# Mutating a helical minibinder against lumazine synthase

The binder covers a long, mostly helical face of 6,7-dimethyl-8-ribityllumazine synthase from Renibacterium salmoninarum. Between the target's helices lie strand residues that offer nonpolar surface, with polar and charged side chains around them. The binder, 64 residues long, lays two helices along this face.

Target sequence: MSGAGAPVSPQLNAKGLELVIIAASWHEKVMNGLLDGALRAARDAGIEEPRIVRVPGSFELPVAAARLAPDYDAVVALGVVIRGGTPHFEYVCQAATSGLTEVSVRTGVPVGFGLLTCDNDQQALDRAGLPAAPGFAGSKEDKGYEATSAALETALTLR

Starting binder sequence: GPSPEELKKMFQQALADALAEFNEIMEEYQSGGISDDEFMEALNEFMEENQAIFEQFAAMAANQ

The predicted pose of the binder on its target:
């Protein structure tokens, strides 16, 4: 995890792999953090311009992944679901999580899990790779980066 | 070592097994057999298992 320490591993080289990042739109601040993290991970791995696809919310992540996965080496799905903020919270969490997993089961294409399932706004902010700002110490985790690195590393193994 | 095709099938099977276990928990939840909190704990564990599967297959390539 990115929180307290620097990575100790050699840098990843995924140059030449096709990557699509699917990002929900709900909760702009958290989603900007997740997307920024994913883009940093892609750039660090040698992928300069991954495809970016936006969907309205986390419920739509599986259908987008299902349509895109056959054309890519790796997919990263980014979203946030917050108890009390997202209607039908447990259902959306279930549908997104199981649906994204099923895409990888069916296609063999890794789908990086940048989906945050949170009890409140602060948990989401804390995991979204956001920099420090007045009144905010910065995120403890960088989930967009982590999910993207995991997806690319797995894709290199399976190529 | 295993070929890329064999690794892909193993990856798919590992995820299929994890998903099958989670589907059983989803059925139990839908029948009222576990609480919202118990269900969310199981969902978080399922997500962690998925991450561990990704890490497992990354490590396998490093050991070839």
């Amino acid at each position: 995890m990115s929180g307290a320490g620097a990575p100790v591993s050699p840098q990843l080289n995924a140059k030449g792999l096709e990557l699509v990042i699917i990002a929900a739109s709900w909760h702009e601040k958290v989603m900007n953090g997740l997307l920024d993290g994913a883009l940093r991970a892609a750039r660090d791995a040698g992928i300069e311009e991954p495809r970016i696809v936006r969907v309205p919310g986390s419920f739509e992540l599986p259908v987008a992944a299902a349509r895109l996965a056959p054309d890519y080496d790796a997919v990263v799905a980014l979203g946030v679901v917050i108890r009390g903020g997202t209607p039908h919270f447990e259902y959306v969490c279930q549908a997104a999580t199981s649906g994204l997993t099923e895409v990888s089961v069916r296609t063999g294409v890794p789908v990086g899990f940048g989906l945050l399932t949170c009890d409140n706004d602060q948990q989401a902010l804390d995991r979204a790779g956001l920099p420090a700002a007045p009144g905010f110490a910065g995120s403890k985790e960088d989930k967009g980066y982590e999910a993207t690195s995991a997806a690319l590393e797995t894709a290199l193994t399976l190529r | 070592g295993p070929s890329p095709e064999e690794l892909k099938k193993m990856f798919q099977q590992a995820l299929a097994d994890a998903l099958a276990e989670f589907n059983e928990i989803m059925e139990e939840y839908q029948s009222g057999g576990i609480s919202d909190d118990e269900f969310m704990e199981a969902l978080n564990e399922f997500m962690e298992e998925n991450q561990a599967i990704f890490e497992q297959f990354a490590a396998m390539a490093a050991n070839q």

All structures here are computed, so every effect on binding is a prediction, not a measurement. Each mutant is made from the baseline, the best design so far, and compared with it. Mutations always refer to the binder.

## F46Q/F54Y/A58R

With F46Q/F54Y/A58R, predicted affinity is far lower. In the starting binder, F46 rests on target T97 and T101, F54 covers target P110, V111, A150 and A151, and A58 touches target E153. The mutant cannot be placed reliably, so its contacts are unknown. Adding polar groups to two largely nonpolar contacts may be costly, since burying them strips away their water.

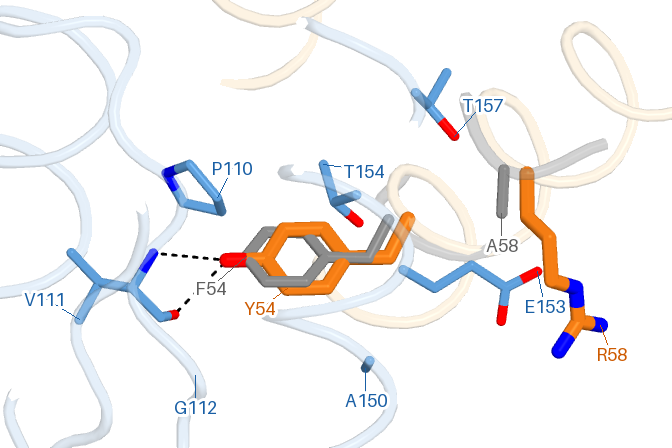
F54Y and A58R near target P110, V111, A150 and E153, with old side chains gray, new ones orange and target residues blue. In every panel, a dashed line is a polar contact in that particular model; the discussion ignores those that don't recur across predictions.

## M60I/A62R

Predicted affinity is higher for M60I/A62R, which becomes the baseline. Neither original residue has a steady contact. Now I60 lies against target T157, and R62 forms a salt bridge with target E153. These additions at the end of the second helix plausibly outweigh losses along the first, including the hydrogen bond from binder Q12 to the backbone of target R106.

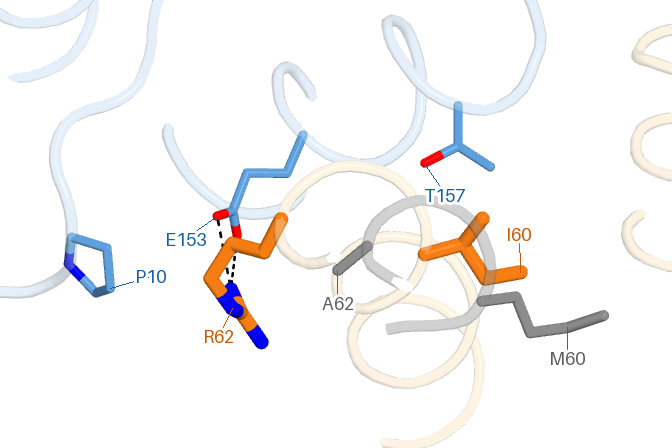
A62R and M60I beside target E153 and T157, with the old binder laid onto the new pose.

## Q12L/D36N

Q12L/D36N gives far lower predicted affinity, and no dependable pose. Binder Q12 hydrogen-bonds to the backbone of target V105, which a leucine side chain cannot do. D36N removes a negative charge near target E90, seemingly a helpful change, but any benefit fails to rescue the pair.

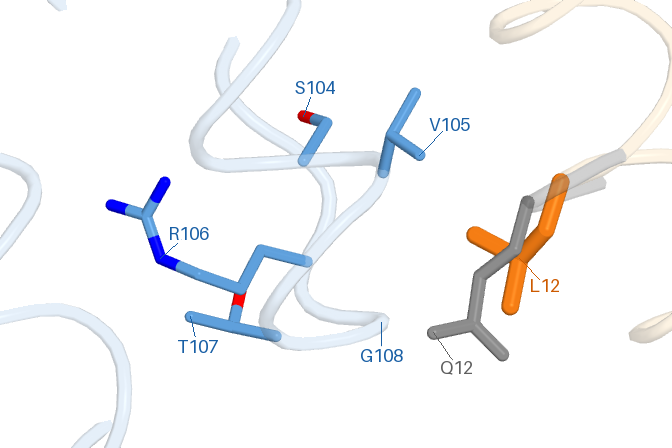
Q12L beside target V105, R106 and G108.

## K8Y/M26F

For K8Y/M26F, predicted affinity is much lower. Y8 keeps the lysine's contacts with target G108 and L158 and adds a hydrogen bond to the backbone of target T107. F26 touches target Y91 as well as Q94. These local gains do not explain the result, though at the far end binder I60 loses its contact with target T157, and binder A61 its hydrogen bond to it.

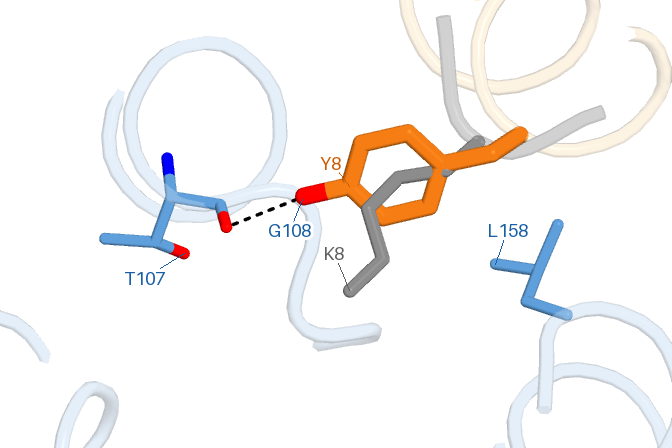
K8Y beside target T107, G108 and L158.

## L7Q/F11M/F57E

Predicted affinity falls sharply with L7Q/F11M/F57E, and the modeled placement is uncertain. Binder F11 sits against target P110, T154 and L158, where flexible methionine may be a poor substitute for a flat ring. L7 only grazes the target, and F57 bonds to target T157 through its backbone, so their replacement could matter more to the binder's own fold.

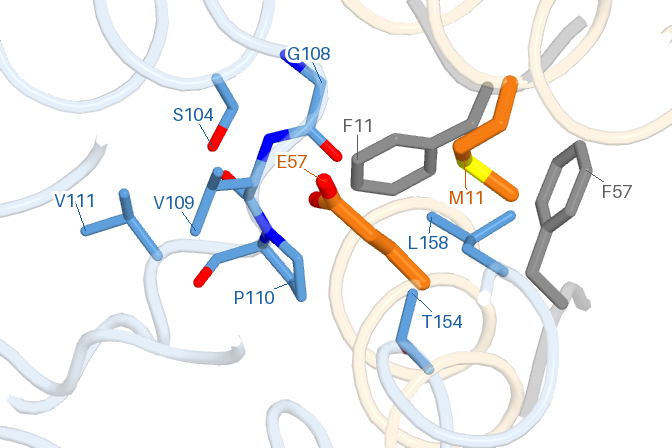
F11M and F57E near target P110, T154 and L158, with the mutant laid onto the earlier design's pose.

## M40Q/F57N

M40Q/F57N also has far lower predicted affinity. Binder M40 spans target F89, E90 and C93, whereas the more polar Q40 retains only F89. N57 still hydrogen-bonds to target T157, but binder I60 loses that residue and the backbone of F54 loses its bond to target T154. The grip appears to loosen at both ends of the second helix.

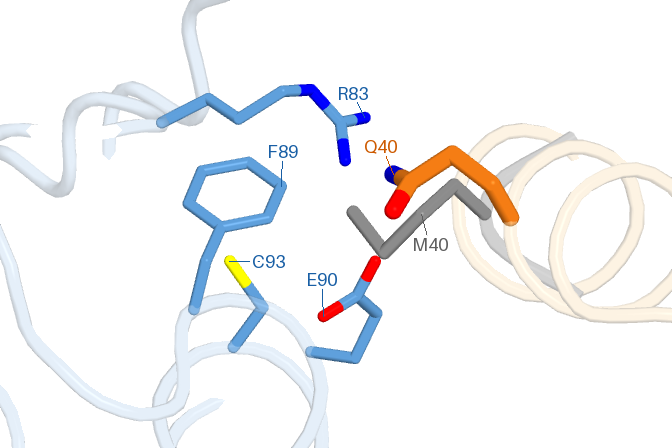
M40Q beside target F89, E90 and C93.

## L43Q/A61L

Predicted affinity is lower with L43Q/A61L. Binder L43 nestles against target C93 and Q94. Q43 touches target C93 and T97 and hydrogen-bonds to the backbone of Q94, which may not repay the cost of burying an amide. L61 meets target L156 but gives up the alanine's packing and backbone hydrogen bond with target T157.

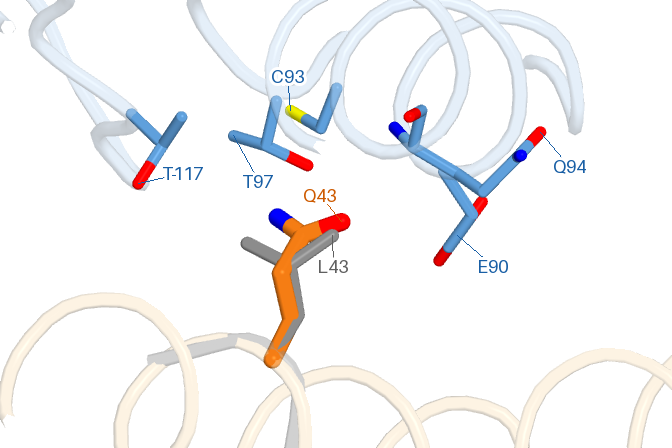
L43Q among target C93, Q94 and T97.

## L7H/F46S/F54P

L7H/F46S/F54P leaves predicted affinity far lower, with no trustworthy model of the complex. Serine is too small to cover target T97 and T101 as binder F46 does. Proline removes the ring at binder position 54 and, lacking a backbone NH, probably distorts the helix.

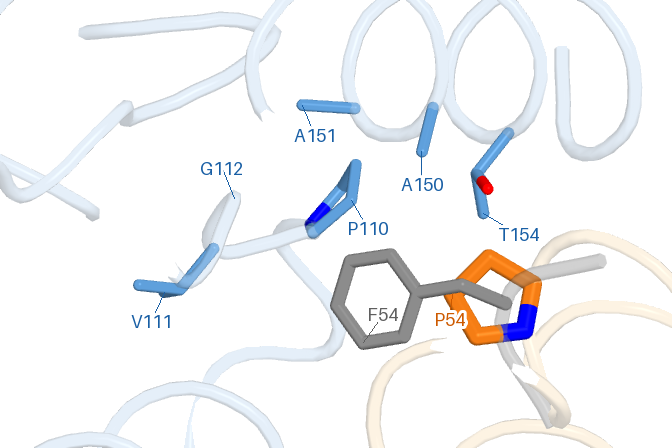
F54P beside target P110, V111, A150 and T154.

## M40N/F46Y/F54H

The predicted affinity of M40N/F46Y/F54H is far below the baseline's, and its pose is unresolved. Each mutation adds polarity where a hydrophobic side chain meets the target, at F89 and C93, at T97 and T101, and at P110 and A150. Keeping rings at binder positions 46 and 54 is not enough in this combination.

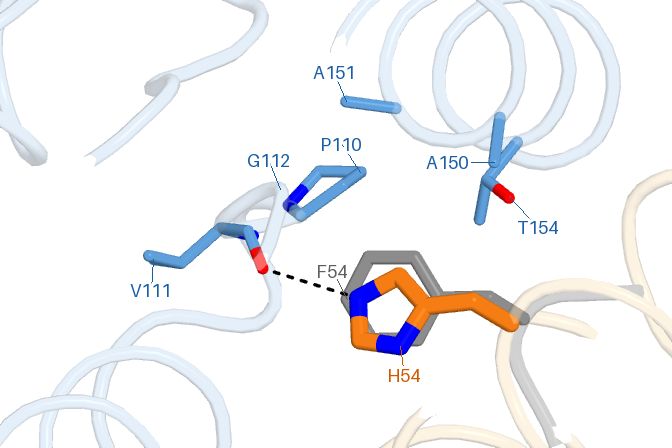
F54H beside target P110, V111, A150 and A151.

## Q51D/F54L

With Q51D/F54L, predicted affinity is higher, and both mutations enter the baseline. Binder Q51 only brushes target K143, but D51 forms a salt bridge with it. L54 covers less than phenylalanine, keeping target A150 and the backbone hydrogen bond to T154. Nearby, binder N44 bonds to target T117, M47 reaches target L115 and N50 meets target F113. The charge pair, the smaller side chain or both may seat the helix better against the strand.

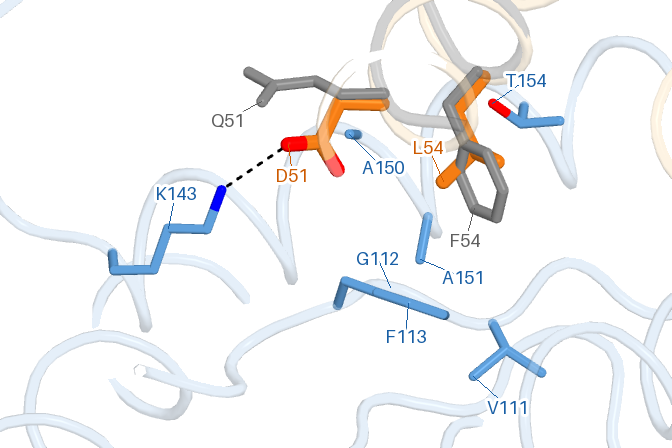
F54L and Q51D near target F113, K143, A150 and T154.

## F11Y/L43W

Predicted affinity drops steeply for F11Y/L43W. Y11 touches the same target residues as phenylalanine. W43 leaves target Q94, reaches T117 and hydrogen-bonds to T97, but the newly gained contacts of binder N44, M47 and N50 disappear. The bulky tryptophan may prop the helix away from the strand, although the tyrosine hydroxyl could also contribute.

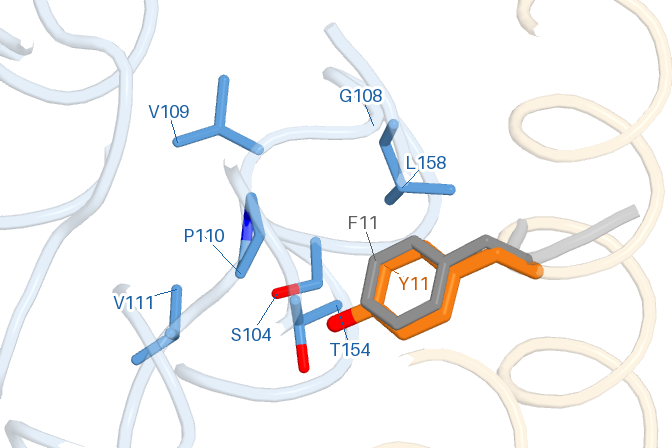
F11Y beside target P110, T154 and L158.

## F46H/L54Y/A58K

F46H/L54Y/A58K has much lower predicted affinity. Y54 reaches target P110 and hydrogen-bonds to the backbone of V111, while K58 touches target E153 without forming a salt bridge. H46, however, scarcely reaches target T97 and T101, and binder L15, L43 and M47 each lose contact with part of the same target helix. Looser central packing may outweigh the tyrosine's gains.

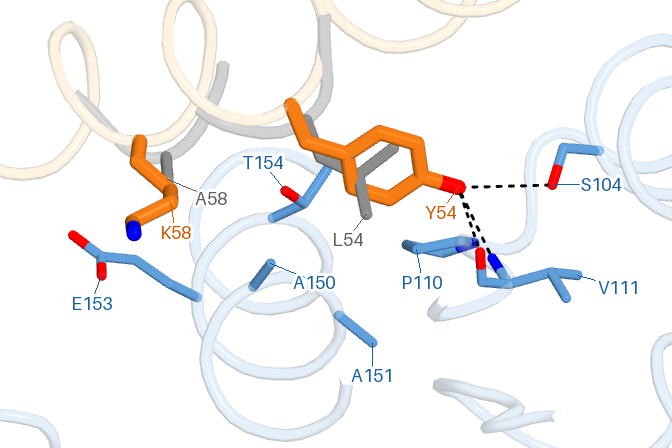
L54Y and A58K near target P110, V111, A150 and E153.

## Q12L/F39Y/A61M

For Q12L/F39Y/A61M, predicted affinity is far lower and no reliable pose emerges. Leucine again removes the side chain that bonds to the backbone of target V105. Y39 adds a hydroxyl to a ring that lay against target E90 and Q94, and M61 adds bulk where alanine fitted against target T157. Their separate effects are unknown.

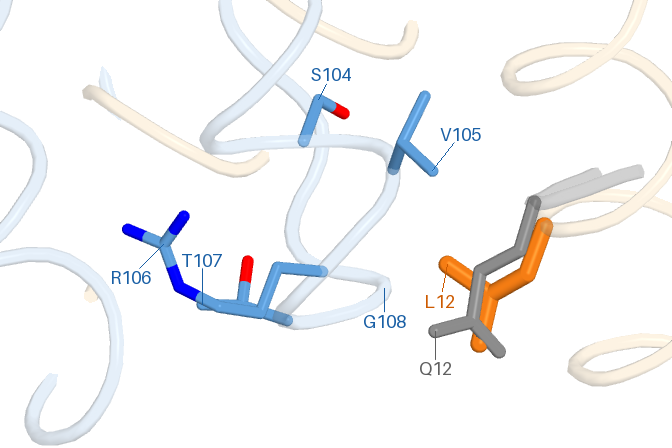
Q12L near target V105 and G108, with the mutant laid onto the earlier design's pose.

## L54M/A58T/R62K

Predicted affinity is about the same with L54M/A58T/R62K, so the baseline stands. M54 touches target A150 and T154, T58 stays against target E153, and K62 preserves the salt bridge to it. Conserving this chemistry seems sufficient, even though binder F57 and I60 lose their links to target T157.

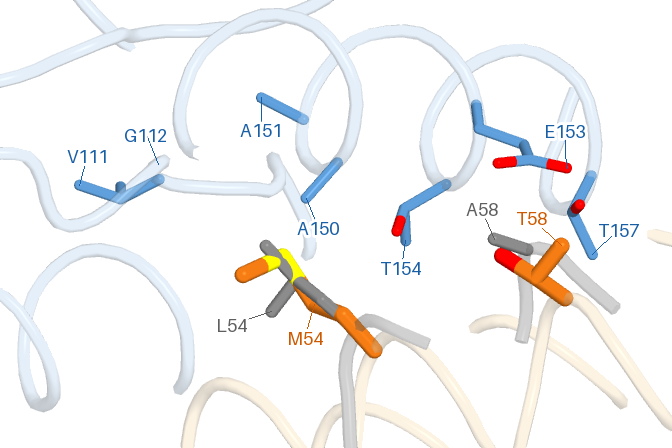
L54M and A58T near target A150, E153 and T154.

## M26Y/N50V/Q56H

M26Y/N50V/Q56H has higher predicted affinity and becomes the baseline. Y26 keeps the methionine's contact with target Q94 and adds a hydrogen bond, which the side chain of the earlier F26 could not supply. V50 gives up the asparagine's hydrogen bond to target T101 but offers target F113 a nonpolar partner. Either could explain the gain. Position 56 has no steady target contact before or after.

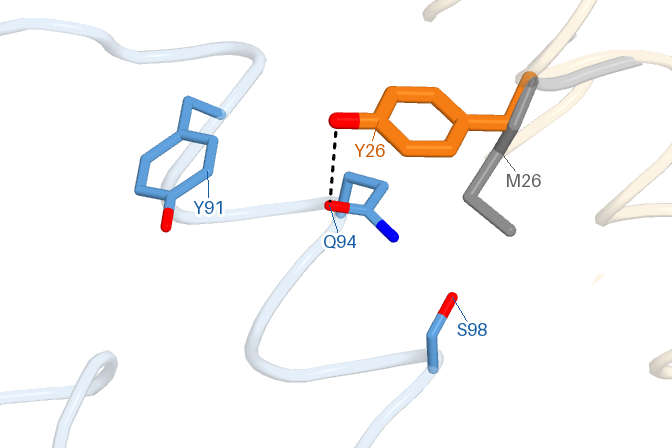
M26Y beside target Y91, Q94 and S98.

## L43I/M47Q

L43I/M47Q leaves predicted affinity essentially unchanged and is not kept. I43 retains the leucine's contacts with target C93 and Q94. Q47 stays against target F113 but trades the methionine's packing with T97 and L115 for hydrogen bonds to T97 and T117. A polar side chain may be tolerated here because the threonines can satisfy it.

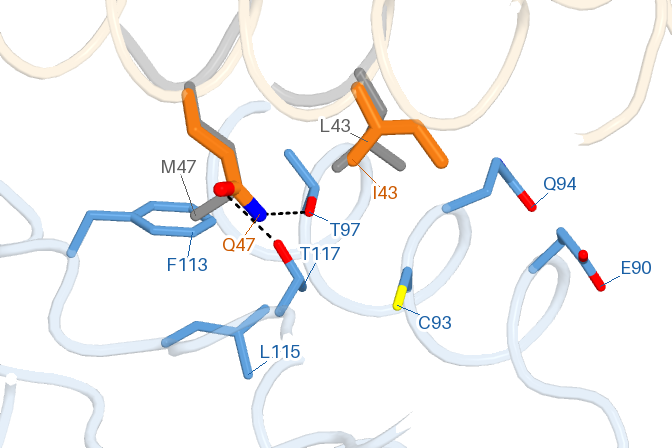
M47Q and L43I near target C93, T97, F113 and T117.

## L43I/F46L

With L43I/F46L, predicted affinity again roughly matches the baseline, which is retained. I43 adds a contact with target T97, while L46 keeps T97 and exchanges target T101 for S98. Unlike the earlier substitutions at binder position 46, leucine adds no polar group, suggesting that hydrophobicity matters more there than a ring.

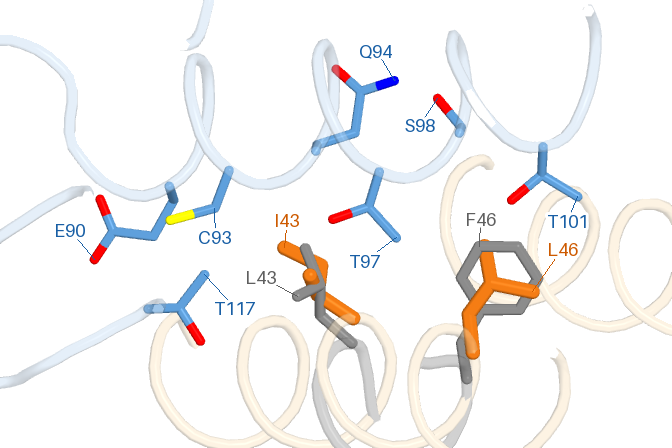
L43I and F46L near target C93, T97, S98 and T101.

## F11W/D36A

Predicted affinity is far lower for F11W/D36A. W11 keeps the phenylalanine's contacts and adds target S104, and A36 touches target E90 without the like charge. Yet binder Y26 loses its hydrogen bond to target Q94, L54 its backbone bond to target T154, and P4 its contact with target R159. The larger ring may shift the binder, but D36A cannot be ruled out as the cause.

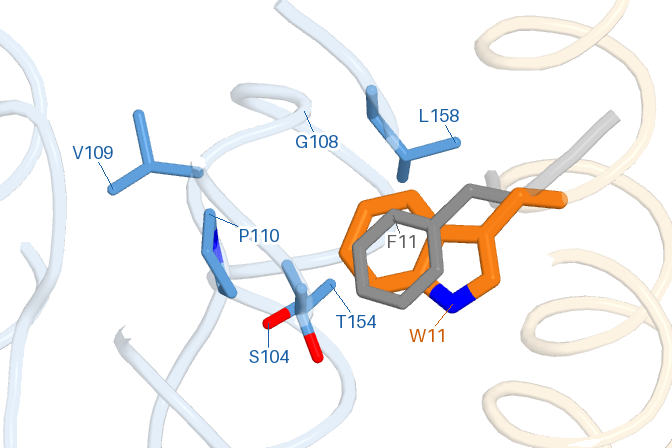
F11W among target S104, G108, P110, T154 and L158.

## What this target wants from a binder

The best design carries M26Y/N50V/Q51D/F54L/Q56H/M60I/A62R. Its predicted affinity is far higher than that of the starting binder, and its interface is modeled with confidence.

Final binder sequence: GPSPEELKKMFQQALADALAEFNEIYEEYQSGGISDDEFMEALNEFMEEVDAILEHFAAIARNQ

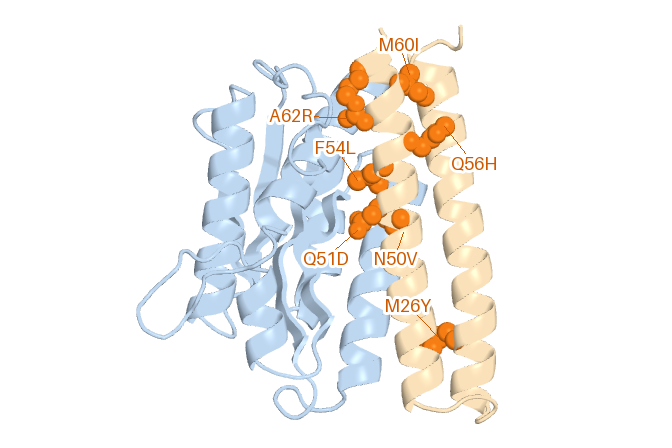
The final complex, with the target pale blue, the binder pale orange and side chains that differ from the start shown as orange spheres.

Because mutations come in groups, the lessons for single positions are inferences. The predictions favor a hydrophobic core. On the first helix, binder F11 meets target P110, T154 and L158, while the untested L15 and L19 lie against target T101. On the second, they favor methionine at 40 against target F89, leucine or isoleucine at 43 against C93, phenylalanine or leucine at 46 against T97, and leucine or methionine at 54 against A150. Valine at binder position 50 and methionine or glutamine at 47 suit target F113.

Around this core, the predictions favor polar groups with definite partners: binder Q12 with the backbone of target V105, Y26 with target Q94, D51 with target K143, and arginine or lysine at 62 with target E153. Near target T157, the favored binder keeps F57, I60 and a small A61.

The changes to avoid, on these predictions, are polar residues at binder positions 40, 43, 46 and 54, tryptophan at 43, proline at 54, and the tested replacements for F11 and Q12. Neither mutant that neutralizes binder D36 helps, despite the nearby target E90. Above all, an extra local contact is a poor trade when the rest of the modeled interface loosens.